# Substitutions in a minibinder against an ArsR/SmtB family transcription factor

The target was a metalloregulator ArsR/SmtB family transcription factor from Actinomycetes.

Target sequence: MNASPAVDGVVVELCAVLGDETRWQILTLLGARAASASELSRELPVSRQAIAKHLELLAQVGLAERERAGREVRYRALGSRLTELAEQLETIGRGWDVRLARLKDVAESLPQE

Starting binder sequence: SFNIKKALKKIADAASSDGKNREKGLKTLKKLQAEVLKELKEAKDDDDDDEVKKLEALLGMINVVIFWLAKKIAAANS

The predicted pose of the binder on its target:
């Protein structure tokens, strides 16, 4: 129900990671299938080295994970983690609406003693 | 100038939307996304690191809620 300051900080930090356009595009492509930096560099106008750095950061924060598939390191998006982040934002939004509705009800039914 | 407090309200309203309001929320956030991208470009050009960090967090929230609304709309139509 109530988000703690520590949970809010994690949510904000993960969102900041996803605020880079290239990194968001990479995560979106990984949602369709696992890929290596080399494979992604064929789909995006971004160097392989830059993509590798984005992939390492996504893995570090738990939005992607490495998987071994032969000779190259491939990455897969952790869709459950992205869904969890979205649900946390939805919960924050619903708490906001409830709080505003509660304040309105109190104002309209001023206590008479 | 750009109002982060108003942007957060729009994101929160969209994130908690349901039914037919989800498509309206999605349209609102796509508009906001374009505005935030423009502001982010300007903040980067000005080397305003604090503003860049705030706008990146905001853009990330927008991206995630757009993803979520699209998922919810698709599920409702299946």
């Amino acid at each position: 129900m109530n988000a703690s300051p520590a949970v809010d900080g994690v949510v904000v930090e993960l969102c900041a990671v996803l605020g880079d356009e290239t990194r968001w595009q990479i995560l979106t492509l990984l949602g369709a299938r696992a890929a290596s930096a080399s494979e992604l560099s064929r789909e995006l106008p971004v160097s392989r080295q830059a993509i590798a750095k984005h992939l390492e950061l996504l893995a570090q924060v738990g939005l992607a994970e490495r998987e071994r598939a032969g000779r190259e390191v491939r990455y897969r998006a952790l869709g459950s983690r992205l869904t969890e982040l979205a649900e946390q934002l939805e919960t924050i939004g619903r708490g906001w609406d409830v709080r505003l509705a509660r304040l309105k009800d109190v104002a309209e039914s001023l206590p008479q003693e | 100038s750009f109002n982060i407090k108003k942007a957060l309200k729009k994101i929160a309203d969209a994130a908690s939307s349901d039914g037919k309001n989800r498509e309206k929320g999605l349209k609102t956030l796509k508009k906001l996304q374009a505005e935030v991208l423009k502001e982010l470009k300007e903040a980067k050009d000005d080397d305003d690191d604090d503003e860049v960090k705030k706008l990146e967090a905001l853009l990330g929230m927008i991206n995630v809620v757009i993803f979520w609304l699209a998922k919810k709309i698709a599920a409702a139509n299946s």

All structures and binding effects described here were computed, not measured.

## Step 1: E56N

E56, on the binder's third helix, only grazed the target's C15, A16 and G19. The prediction for E56N was a large loss, and the starting design remained the incumbent. The variant could not be placed reliably on the target, so no contacts explained the result. Asparagine is a poor helix former, which may have contributed.

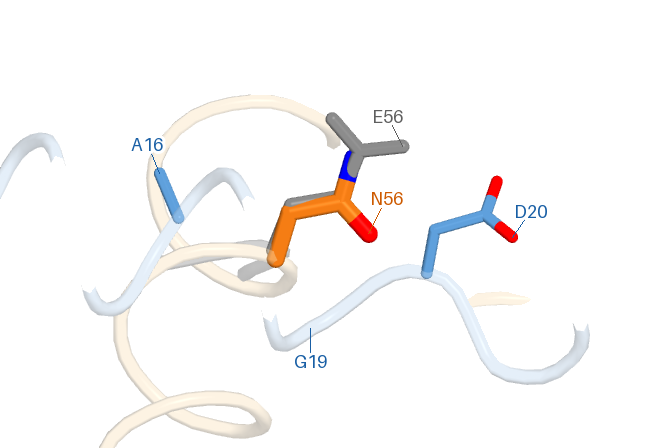
E56N beside target A16, G19 and D20, with the old side chain in gray, the new one in orange and target residues in blue. Here and below, any dashes link polar atoms that lie close in one sampled model; the description keeps to bonds found in a majority of the models.

## Step 2: E56Q

The same lightly engaged glutamate next became glutamine. E56Q was expected to strengthen the complex, and it became the incumbent. Q56 settled against the target's G19. Glutamine keeps the length and helical preference of glutamate without its charge, which plausibly helped near the target's acidic D20. Given the asparagine result, though, neutrality alone was not enough.

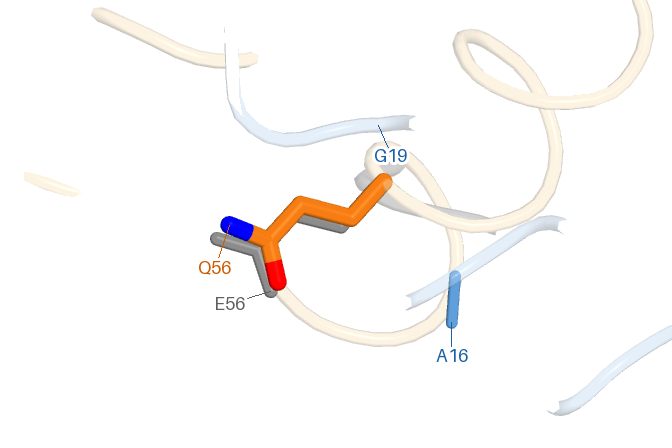
E56Q with target A16 and G19.

## Step 3: S16T/Q56S

S16, on the binder's first helix, lay against the target's G93 and R94 and hydrogen-bonded to D97, while Q56 rested on G19. Predicted binding held about steady with S16T/Q56S, and neither substitution was kept. T16 reproduced the serine's contacts, as its hydroxyl would allow. S56 only brushed the target, and binder V65 lost touch with target L89, apparently at little net cost.

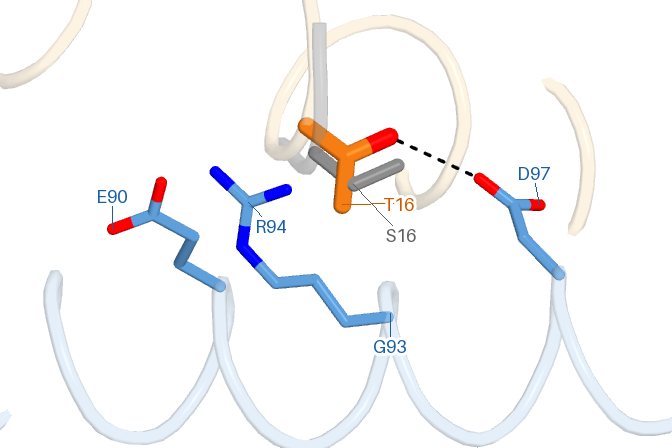
S16T with target E90, G93, R94 and D97.

## Step 4: L37H/L59S

Binder L37, on the second helix, just reached the target's E21, and L59, on the third, lay against G19. The L37H/L59S variant looked like a better binder in the model, and both substitutions were carried forward. H37 now leaned on E21 and hydrogen-bonded to it. S59 stayed against G19 and formed hydrogen bonds to its backbone and to E21. Polar donors probably suited this acidic edge better than leucines, although the step did not separate their contributions.

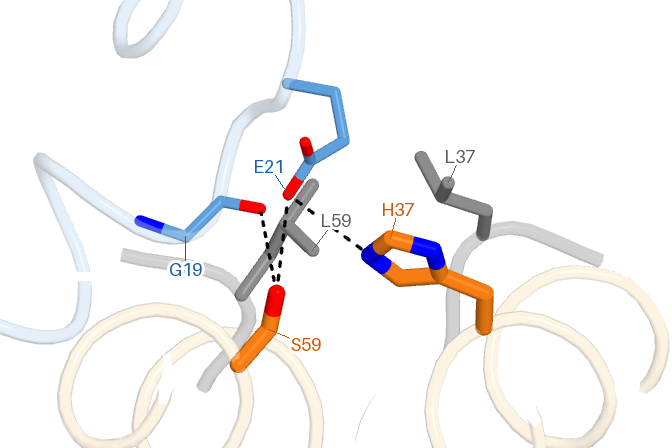
L59S and L37H with target G19 and E21.

## Step 5: V64T

Binder V64 sat in a hydrophobic patch formed by the target's L82, L85, A86 and L89. V64T was predicted to bind far worse than the incumbent and was dropped. Threonine has nearly the shape of valine and touched the same residues. The likely cost was burying a hydroxyl among side chains that could not hydrogen-bond to it.

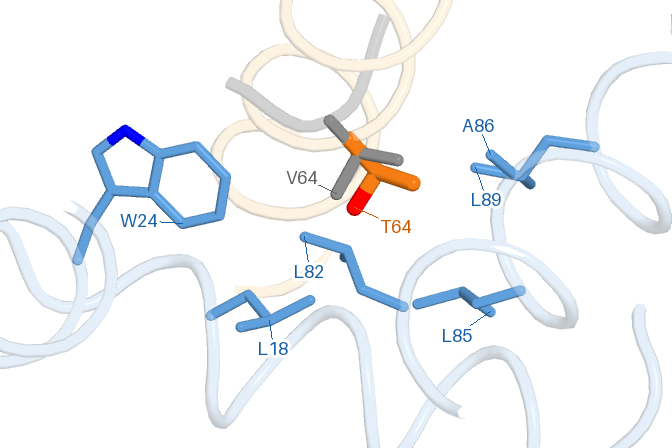
V64T with target L18, W24, L82, L85, A86 and L89.

## Step 6: Q56T

In the incumbent, Q56 only skimmed the target's C15, A16 and G19. By prediction, Q56T left complex formation essentially unaffected, so glutamine stayed. T56 fitted against A16 and G19, while binder S59 lost its close packing with G19. The small gain and loss may have cancelled.

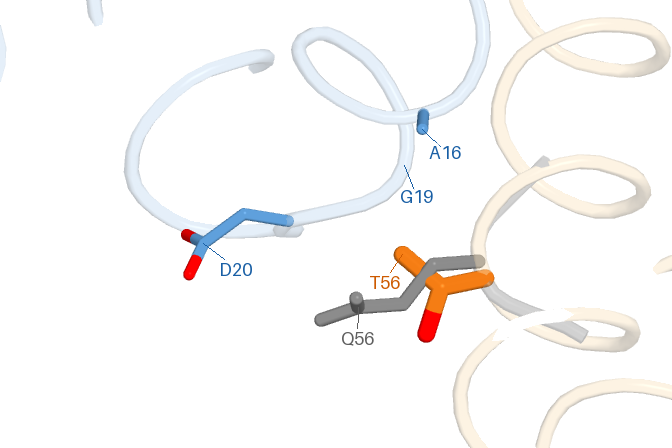
Q56T with target A16, G19 and D20.

## Step 7: I4H/S16W/M61L/V64M

On the binder's first helix, I4 grazed the target's K104 and S16 lay against R94. On the third, M61 contacted C15 and L89, and V64 occupied the leucine patch. Together, I4H/S16W/M61L/V64M gave a large predicted loss and were discarded. No dependable model of the complex emerged. Reshaping the hydrophobic contacts at 61 and 64 could have spoiled the fit, but so could the bulky tryptophan at 16.

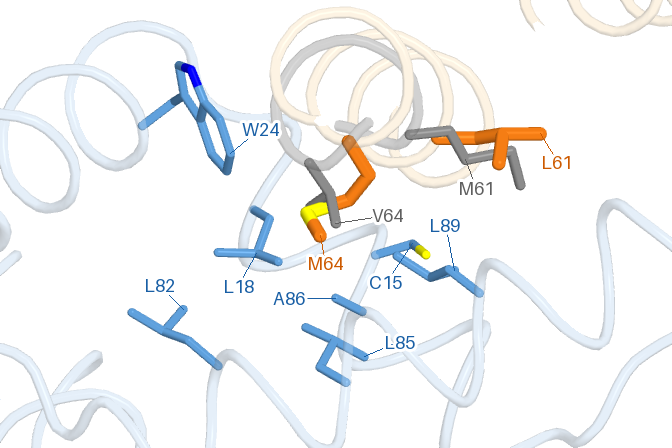
V64M and M61L with target C15, L18, W24, L82, L85, A86 and L89.

## Step 8: Q56E/G60S/V64A/W68V

These substitutions ran along the binder's third helix. Q56 and G60 lightly touched the target around C15 and G19, V64 met the leucine patch, and W68 covered T83, A86 and E87. Q56E/G60S/V64A/W68V was expected to weaken the complex severely, and the incumbent stood. The variant's position on the target was uncertain. It reversed the favorable change from step 2 and removed hydrophobic bulk at 64 and 68, but the blame could not be apportioned.

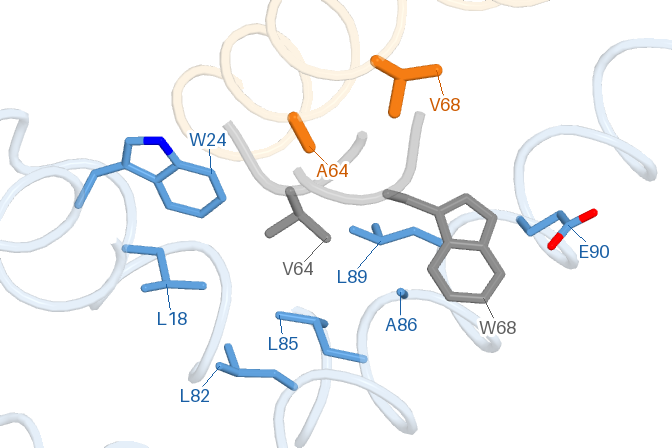
V64A and W68V with target L18, W24, L82, L85, A86, L89 and E90.

## Step 9: F67L

Binder F67, a helical turn beyond V64, lay against the target's W24 and L82. Computed binding worsened sharply with F67L, and phenylalanine was retained. L67 still reached W24 but not L82. Binder V64 also lost L82, and binder W68 and K71 lost their contact and hydrogen bond, respectively, with T83. The aromatic ring seemed to help seat this whole end of the helix.

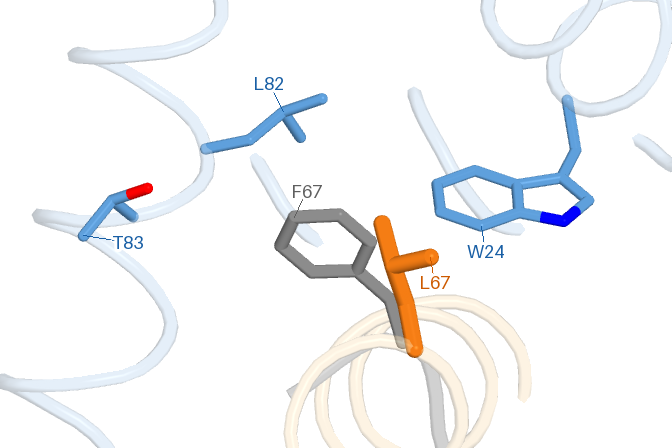
F67L with target W24, L82 and T83.

## Step 10: G60T/F67M

Binder G60 faced the target's C15, L18 and G19 with only slight contact, and F67 spanned W24 and L82. The G60T/F67M variant looked like a far poorer binder in the calculation and was set aside. It had no well-defined binding mode. A branched side chain at 60 may have crowded the target helix, and methionine removed the ring at 67, so either could have been responsible.

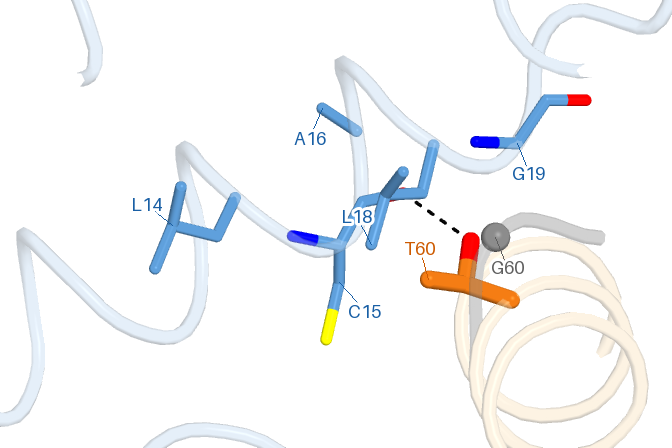
G60T with target L14, C15, A16, L18 and G19.

## Step 11: L8T

L8, on the binder's first helix, contacted the target's W96, L100 and K104. L8T was predicted to bind about as well as the incumbent, which was left unchanged. The shorter T8 kept only the contact with W96. This suggested that the reach to L100 and K104 contributed little.

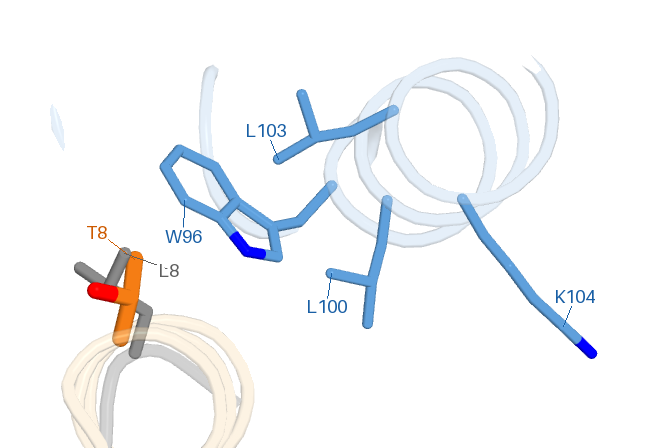
L8T with target W96, L100, L103 and K104.

## Step 12: K9L/K53N/M61I/W68E

Binder K9 lay against the target's W96, while K53 touched P111 and Q112 and hydrogen-bonded to the P111 backbone. M61 met C15 and L89, and W68 covered T83, A86 and E87. K9L/K53N/M61I/W68E was computed to disfavor complex formation strongly, and none of it was kept. The model offered no trustworthy placement. A glutamate at 68 would face the target's E87 and E90, making repulsion one plausible cause among several.

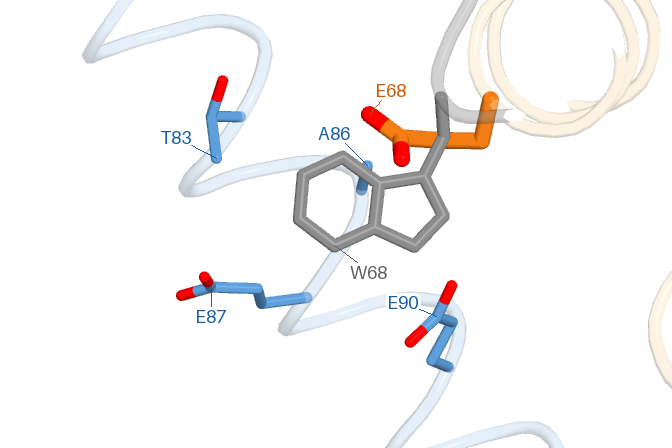
W68E with target T83, A86, E87 and E90.

## Step 13: A15V/V64Y

A15, on the binder's first helix, brushed the target's L89 and E90, and V64 sat in the adjoining leucine patch. A15V/V64Y came out as a large predicted loss and was rejected. The complex could not be modelled convincingly. Tyrosine was probably too big for a site that suited valine, although A15V may also have contributed.

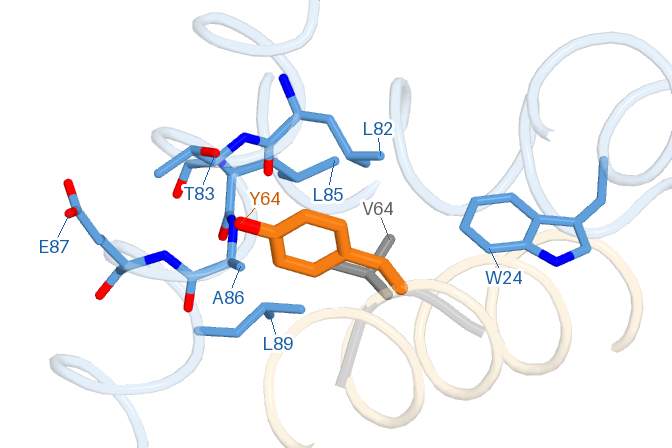
V64Y, with the variant laid onto the earlier design's pose, among target W24, L82, T83, L85, A86, E87 and L89.

## Step 14: A57K

A57, on the binder's third helix, rested on the target's A16. A57K was expected to weaken the complex greatly, so alanine stayed. K57 kept A16 and also reached V12, so lost contacts did not explain the result. A long, charged side chain may have been costly to fit against this nonpolar surface.

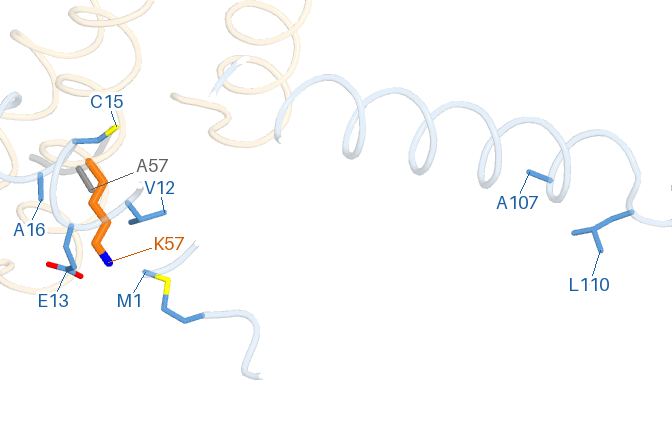
A57K with target M1, V12, E13, C15, A16, A107 and L110.

## Step 15: F67W

Binder F67, lying against the target's W24 and L82, was this time enlarged to tryptophan. Predicted binding improved, and the F67W variant became the incumbent. W67 kept both contacts and extended to T83 and A86, although binder K71 lost its hydrogen bond to T83. Taken with the leucine result, this suggested a site that rewarded a broad aromatic face.

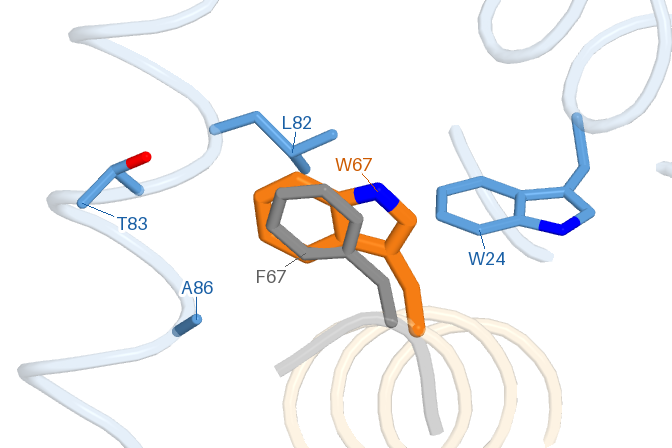
F67W with target W24, L82, T83 and A86.

## Step 16: S16T/H37L

Binder S16 touched the target's G93 and R94 and hydrogen-bonded to D97, and H37 both contacted and hydrogen-bonded to E21. In the model, S16T/H37L looked neither better nor worse than the incumbent, and it was not adopted. Both new residues kept the packing but lacked the hydrogen bonds. Binder A12 and V65 also lost contact with target W96 and L89, respectively. The tolerance of leucine at 37 hinted that L59S had mattered more in step 4, though it was never tested alone.

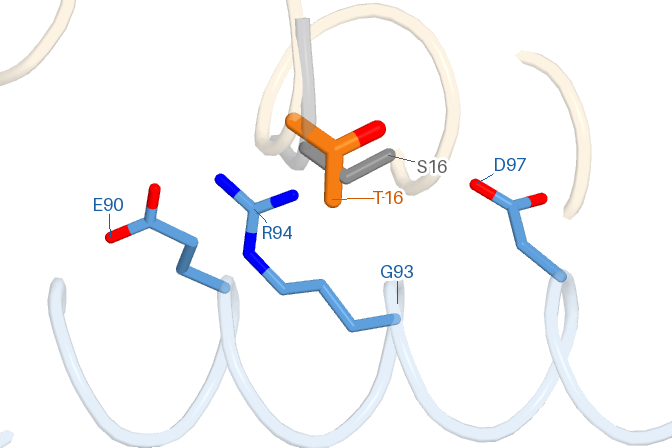
S16T with target E90, G93, R94 and D97.

## Step 17: Q33K/Q56T/A57V/W68R

Q33, on the binder's second helix, had no steady contact with the target. Q56 grazed C15, A16 and G19, A57 rested on A16, and W68 covered T83, A86 and E87 while hydrogen-bonding to E90. The Q33K/Q56T/A57V/W68R variant was predicted to bind better and became the incumbent.

K33 formed a salt bridge with the target's E21, and R68 paired with E87 and E90 while still touching A86. T56 fitted against A16 and G19. V57 reached V12 and A16, as lysine had, but with a compact nonpolar side chain. Charge complementarity and better packing could both have helped. Q56T alone had been neutral, and none of the others was isolated.

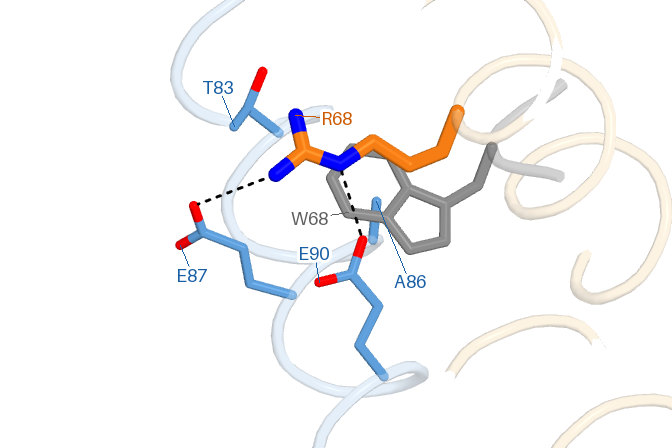
W68R with target T83, A86, E87 and E90.

## Step 18: A15D

Binder A15 now lay snugly against the target's L89 and E90. A15D was predicted to disfavor complex formation, and alanine was kept. D15 lost L89 and only brushed E90, while the salt bridges from binder R68 to E87 and from binder K72 to E90 disappeared. A carboxylate beside E90 probably repelled it and disturbed the neighboring ion pairs.

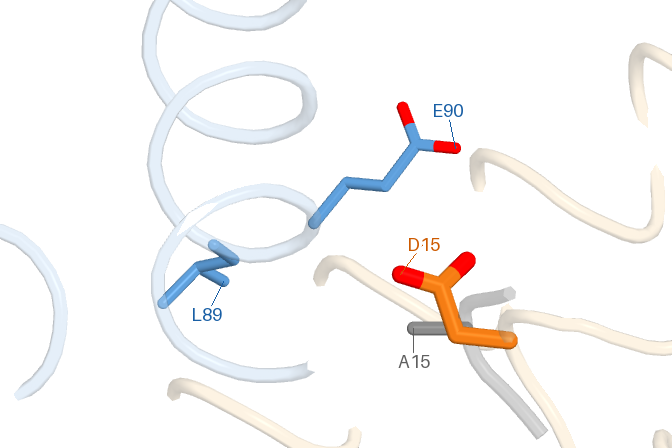
A15D with target L89 and E90.

## The resulting design and what the target favors

The best design came from step 17 and carried Q33K/L37H/E56T/A57V/L59S/F67W/W68R relative to the start. It was predicted to bind far better than the starting design, with a confidently modelled interface.

Final binder sequence: SFNIKKALKKIADAASSDGKNREKGLKTLKKLKAEVHKELKEAKDDDDDDEVKKLTVLSGMINVVIWRLAKKIAAANS

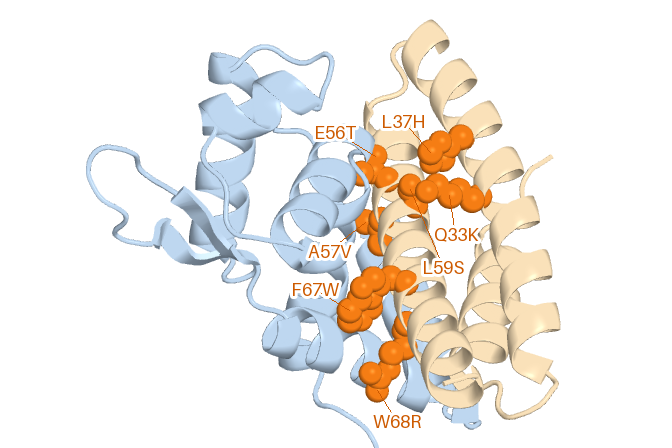
The whole final complex, with the target in pale blue, the binder in pale orange and side chains that differ from the start as orange spheres.

The predictions favored an interface carried by the binder's third helix. At its center they favored valine at 64 against the target's L82, L85, A86 and L89, and a large aromatic at 67, best of all tryptophan, against W24 and L82. Compact nonpolar valine at 57 suited the target's V12 and A16. Binder G60 and M61 seemed safest left alone, although they were changed only alongside other residues.

Around that core, the predictions favored donors and positive charge facing the target's glutamates: binder K33, H37, S59 and the unchanged N63 at E21, R68 at E87 and E90, and the unchanged K72 at E90. Position 56 did well with glutamine or threonine, while 8, 16 and 37 tolerated some change.

The choices to avoid, by prediction, were a buried hydroxyl at 64, leucine at 67, lysine at 57, asparagine at 56, and acidic side chains near the target's own, most clearly aspartate at 15.